Biochemist: The target is a Halobacterial output domain-containing protein from Halorubraceae.

Target sequence: MSKYSVQIVRRVAEKEGVHPTELDDTLGDVVDPDALDQLMMSLERNQRDSVGALRFEFCGYTARVSAAGDIDIQ

Starting nanobody, numbered sequentially along the chain: QVQLQESGGGLVQAGGSLRLSCAASGRTISTYDMGWFRQAPGKEREFVAAISSNGKLTYDADSVKGRFAISRDNAKNTVYLQMNSLKPEDTAVYYCAAKRAGDFLMRESNVDYWGQGTQVTVSS

Structural biologist: All structures and binding outcomes here come from computational prediction, with nothing measured experimentally.

Biochemist: What does p.Thr31Gly + p.Lys56Gly + p.Leu105Arg do to the nanobody?

Structural biologist: It is expected to reduce affinity sharply, and no reliable complex emerges. Thr31 in CDR1 has no stable contact, but Lys56 in CDR2 hydrogen-bonds to the backbone of target Asp29, and Leu105 in CDR3 rests against target Leu39, Ser42 and Leu43. Losing that bond or putting a charge beside those leucines could each be costly.

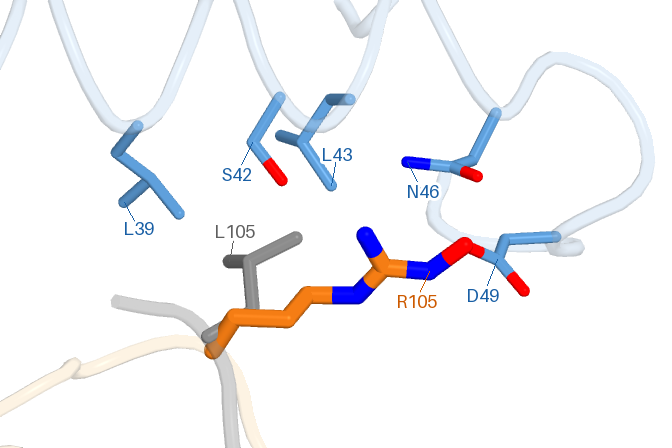
Binder p.Leu105Arg near target Leu39, Ser42 and Leu43, with the old side chain gray, the new one orange and target residues blue. Only one of the repeated predictions is pictured each time, with dashes for its possible hydrogen bonds; the text follows the consensus of the predictions, so the two can differ.

Biochemist: And p.Leu57Trp + p.Asp103Asn?

Structural biologist: Affinity is expected to fall, with no dependable placement. Binder Leu57 in CDR2 lies against target Phe56, where tryptophan may be too bulky. Asparagine would remove a likely repulsion between binder Asp103 and target Asp32, but any benefit is hidden.

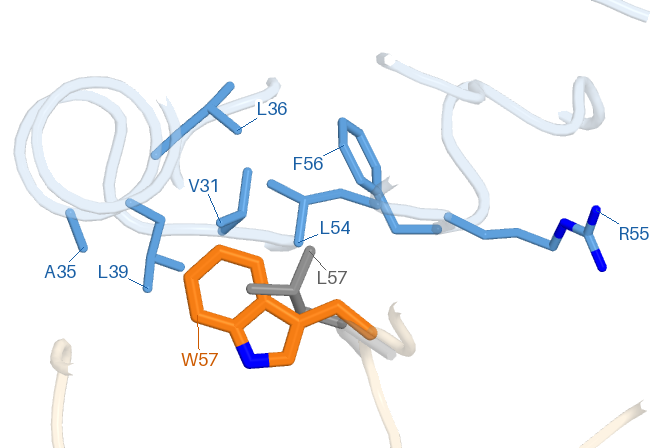
Binder p.Leu57Trp near target Val31, Leu54 and Phe56.

Biochemist: What about p.Leu57Thr + p.Asp103Asn + p.Leu105Val?

Structural biologist: A large reduction in affinity is expected, and the binding mode is uncertain. Both binder leucines shrink, perhaps weakening their hydrophobic contacts with target Phe56, Leu39 and Leu43 at once.

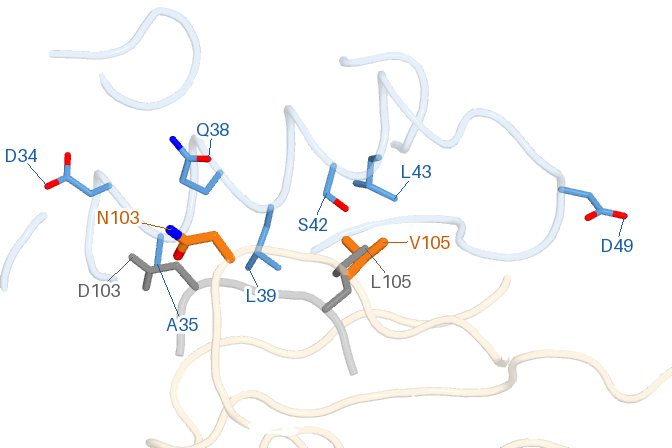
Binder p.Leu105Val + p.Asp103Asn near target Gln38, Leu39 and Leu43.

Biochemist: How does p.Asp103Gln + p.Leu105Tyr + p.Met106Val fare?

Structural biologist: This step is expected to enhance affinity and becomes the parent sequence. Binder Gln103 touches target Gln38 without bringing a negative charge near target Asp32. Tyr105 keeps the leucine's partners, while Val106, like the methionine, has no consistent contact. Binder Tyr59 gains contact with target Leu43 and a hydrogen bond to the backbone of target Gly52, though binder Asp60 loses its own. Charge relief is a plausible cause, but no substitution is isolated.

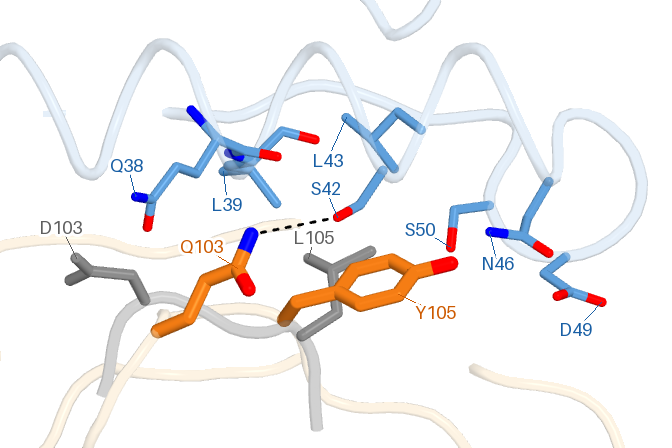
Binder p.Leu105Tyr + p.Asp103Gln near target Gln38, Leu39, Ser42 and Leu43.

Biochemist: From there, p.Ser52Asn + p.Tyr59Ile + p.Arg100Glu?

Structural biologist: Those are expected to reduce affinity. Binder positions 52 and 100 make no lasting contact before or after. In CDR2, Tyr59 spans target Leu43 and Gly52 through Leu54, whereas isoleucine reaches only Leu39 and Leu54 and loses the hydrogen bond. That may contribute, as might the charge reversal.

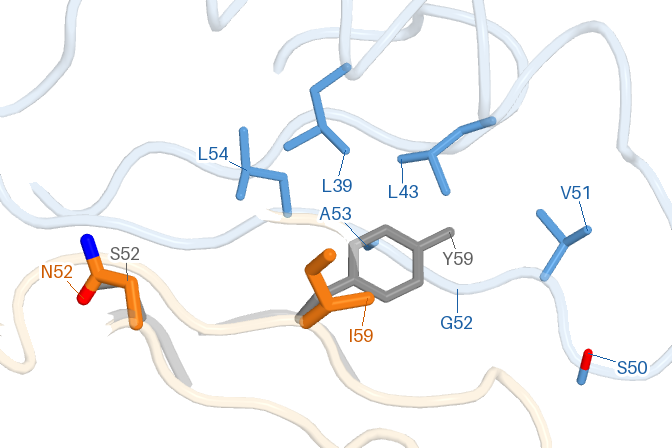
Binder p.Tyr59Ile + p.Ser52Asn near target Leu39, Gly52 and Leu54.

Biochemist: And p.Tyr59Ile + p.Arg107Gly?

Structural biologist: Expected affinity drops steeply, with no trustworthy complex. Binder Arg107 only grazes target Asn46 and Asp49, but glycine could loosen CDR3 just as the contacts of binder Tyr59 are disturbed.

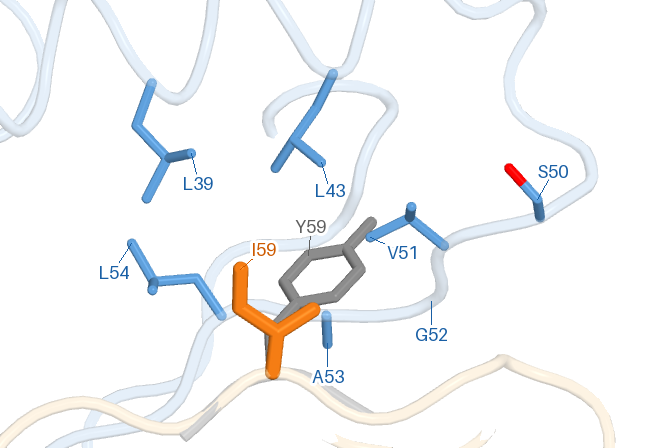
Binder p.Tyr59Ile near target Leu43, Gly52 and Leu54.

Biochemist: What follows from p.Tyr59Asp + p.Phe104Ile + p.Tyr105Trp?

Structural biologist: The combination is expected to reduce affinity greatly, and its placement is unresolved. Binder Tyr59 and Phe104 both touch target Leu54, a poor neighbor for a charged aspartate. Tryptophan might also crowd target Leu39 and Leu43.

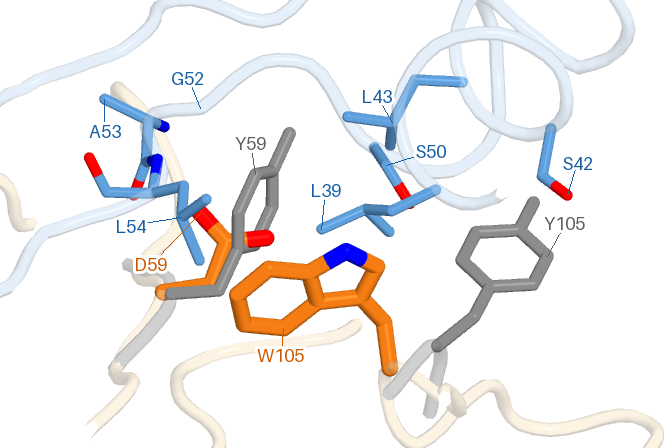
Binder p.Tyr105Trp + p.Tyr59Asp, overlaid on the parent's pose, near target Leu39, Leu43 and Leu54.

Biochemist: What does p.Leu57Ile do alone?

Structural biologist: It is expected to reduce affinity severely, leaving no convincing pose. Binder Leu57 sits against target Val31 and Phe56. Isoleucine is equally large and hydrophobic but branches nearer the backbone, so shape probably matters here.

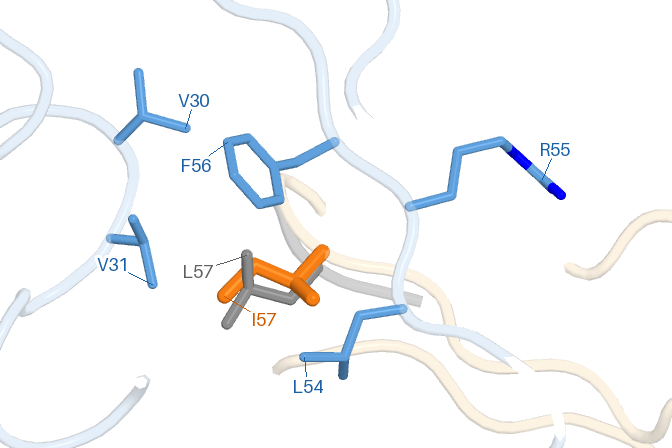
Binder p.Leu57Ile near target Val31 and Phe56.

Biochemist: And p.Ser52Asn + p.Tyr59Ile + p.Arg107Gly?

Structural biologist: Lower affinity is expected. The nanobody shifts: Ile59 meets target Val51 and Leu54, Asn52 brushes target Val30, and Gly107 contacts nothing consistently. Binder Asp62 loses its backbone bond to target Val51. The setback is smaller than for the same pair without Asn52, hinting that asparagine helps.

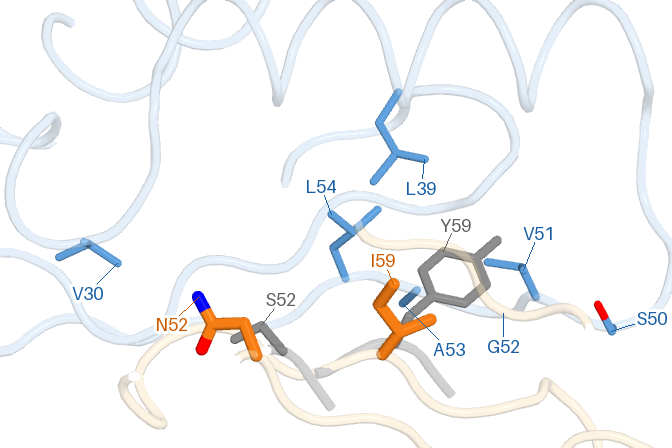
Binder p.Tyr59Ile + p.Ser52Asn near target Val30, Val51 and Leu54.

Biochemist: How about p.Ser52Asn + p.Tyr105Val?

Structural biologist: This pair is expected to reduce affinity. Binder Asn52 finds no partner, and Val105 gives up the tyrosine's contacts with target Leu39, Ser42 and Leu43. Binder Phe104 picks up target Leu39, while binder Leu57 trades target Val31 for Leu54.

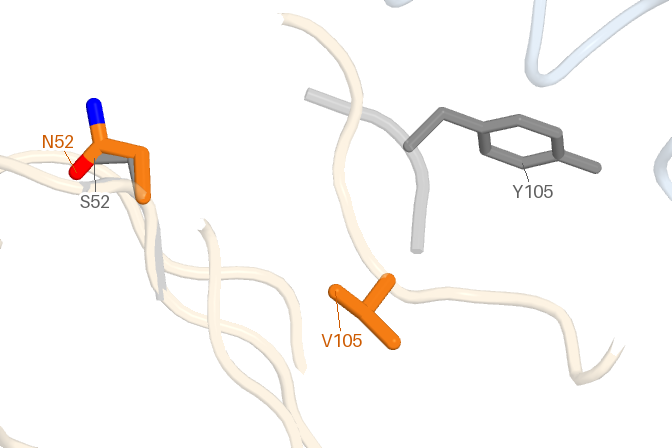
Binder p.Tyr105Val + p.Ser52Asn, with the old binder overlaid on the new pose and no target residue close enough to draw.

Biochemist: And p.Tyr105Phe?

Structural biologist: Expected affinity is essentially unchanged, so the parent sequence stays. Phenylalanine also loses those three contacts, and binder Phe104 again meets target Leu39. Packing by position 105 therefore seems dispensable, and its loss alone does not explain the previous step.

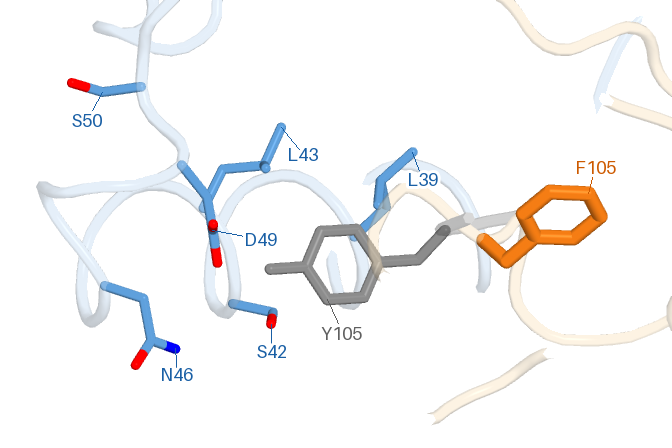
Binder p.Tyr105Phe near target Leu39, Ser42 and Leu43.

Biochemist: What comes of p.Lys56Arg + p.Leu57Ile + p.Tyr105Leu?

Structural biologist: A reduction in affinity is expected. Binder Arg56 preserves the bond to target Asp29 and adds contact with Val30. However, binder Ile57 exchanges target Phe56 for Leu54, Leu105 disengages, and Tyr59 loses its hydrogen bond. Isoleucine is a suspect, given its result alone.

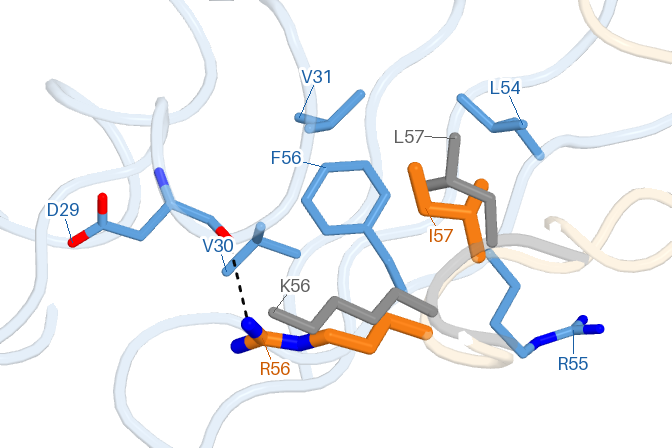
Binder p.Leu57Ile + p.Lys56Arg near target Asp29, Val31, Leu54 and Phe56.

Biochemist: And p.Tyr59Ile + p.Tyr105Val?

Structural biologist: Together they are expected to enhance affinity greatly, giving a new parent sequence. The nanobody repositions, with Ile59 against target Val51 and Leu54 and Val105 free of steady contacts. Binder Phe47 reaches target Val51, binder Asp60 regains its backbone bond to target Gly52, and binder Asn54 bonds to the backbone of target Val30. Binder Lys56 and Asp62 lose their bonds to target Asp29 and Val51. Each substitution appears in earlier losing combinations, so shrinking both tyrosines together may be what permits a better fit.

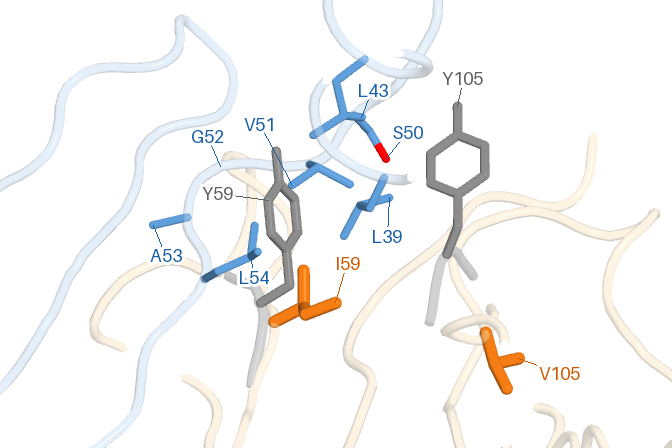
Binder p.Tyr59Ile + p.Tyr105Val near target Leu43, Val51 and Leu54.

Biochemist: What about p.Ile59Tyr + p.Gln103Asp + p.Val106Met?

Structural biologist: They are expected to reduce affinity heavily, and no credible complex forms. Binder Ile59 and Val106 both touch target Val51, where longer side chains may not fit. Binder Gln103 has no stable contact now, but aspartate could revive the repulsion with target Asp32.

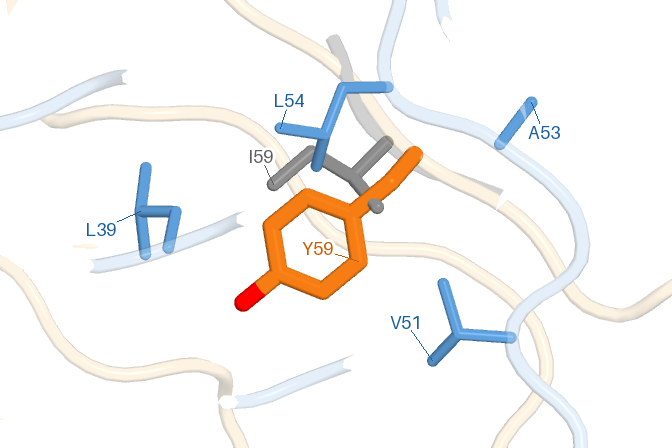
Binder p.Ile59Tyr near target Val51 and Leu54.

Biochemist: And p.Ser52Asn by itself?

Structural biologist: It is expected to enhance affinity and is carried forward. Binder Ser52 has no regular partner, whereas the longer asparagine hydrogen-bonds to the backbone of target Val30. Binder Asn54 also gains a bond to the backbone of target Asp29. Asn52 lacks its bond in earlier steps, so the benefit probably depends on this pose.

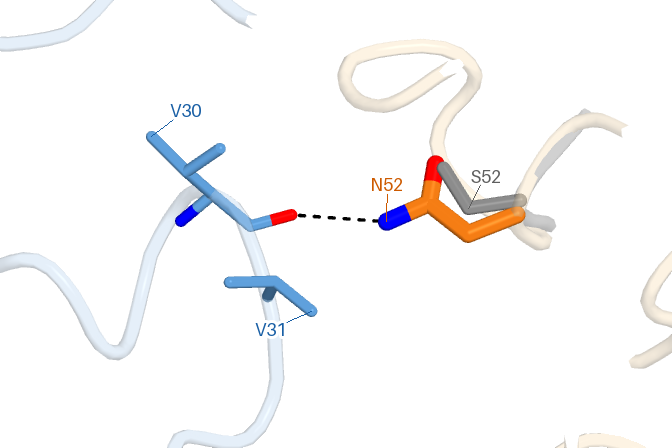
Binder p.Ser52Asn near target Val30 and Val31.

Biochemist: What does p.Asn52Leu + p.Leu57Tyr + p.Ile59Lys give?

Structural biologist: A major loss of affinity is expected, without a reliable pose. Leucine's side chain cannot hydrogen-bond to target Val30, tyrosine may crowd target Val31 and Phe56, and lysine brings charge to hydrophobic target Val51 and Leu54. Their shares cannot be separated.

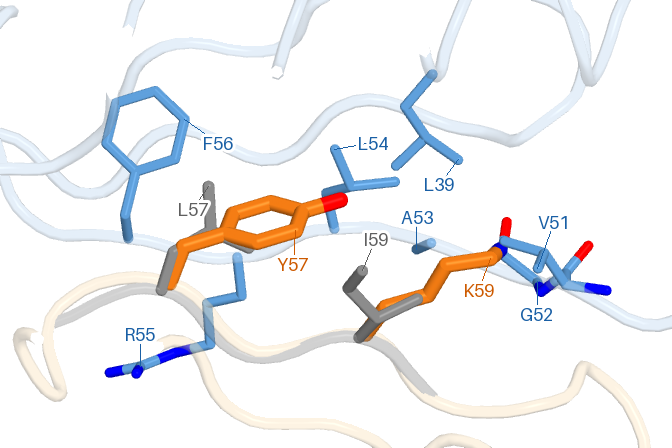
Binder p.Leu57Tyr + p.Ile59Lys, overlaid on the parent's pose, near target Val51, Leu54 and Phe56.

Biochemist: Which design comes out best overall?

Structural biologist: The one carrying p.Ser52Asn + p.Tyr59Ile + p.Asp103Gln + p.Leu105Val + p.Met106Val relative to the start. Its interface is confidently modelled, and its expected affinity is much higher.

Its sequence: QVQLQESGGGLVQAGGSLRLSCAASGRTISTYDMGWFRQAPGKEREFVAAINSNGKLTIDADSVKGRFAISRDNAKNTVYLQMNSLKPEDTAVYYCAAKRAGQFVVRESNVDYWGQGTQVTVSS

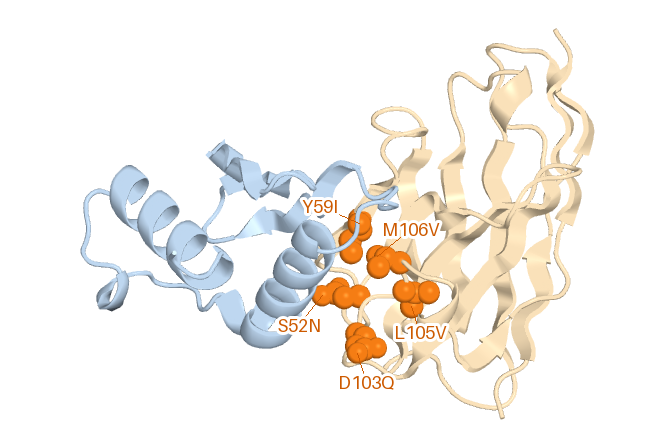
The final complex, with the target pale blue, the binder pale orange and side chains that differ from the start as orange spheres.

Biochemist: So what does this target want from a binder?

Structural biologist: The predictions favor backbone pairing along its exposed strand, with binder Thr58, Asp60 and Asp62 bonding to target Arg55, Gly52, Ala53 and Ser50. Hydrophobic side chains flank that pairing: binder Leu57 against target Val31 and Phe56, Ile59 against Val51 and Leu54, Phe47 and Val106 against Val51, and Phe104 against Val31, Ala35 and Leu39. At the edges, amides at binder positions 52 and 54 bond to the backbone of target Asp29 and Val30, and binder Arg107 bonds to target Ser42.

They also favor compact residues at binder positions 59 and 105 together, and a neutral one at 103. They argue against replacing Leu57, even with isoleucine. Less certainly, because these substitutions only come in combinations, they disfavor charge at 59 or 105 and glycine at 56 or 107.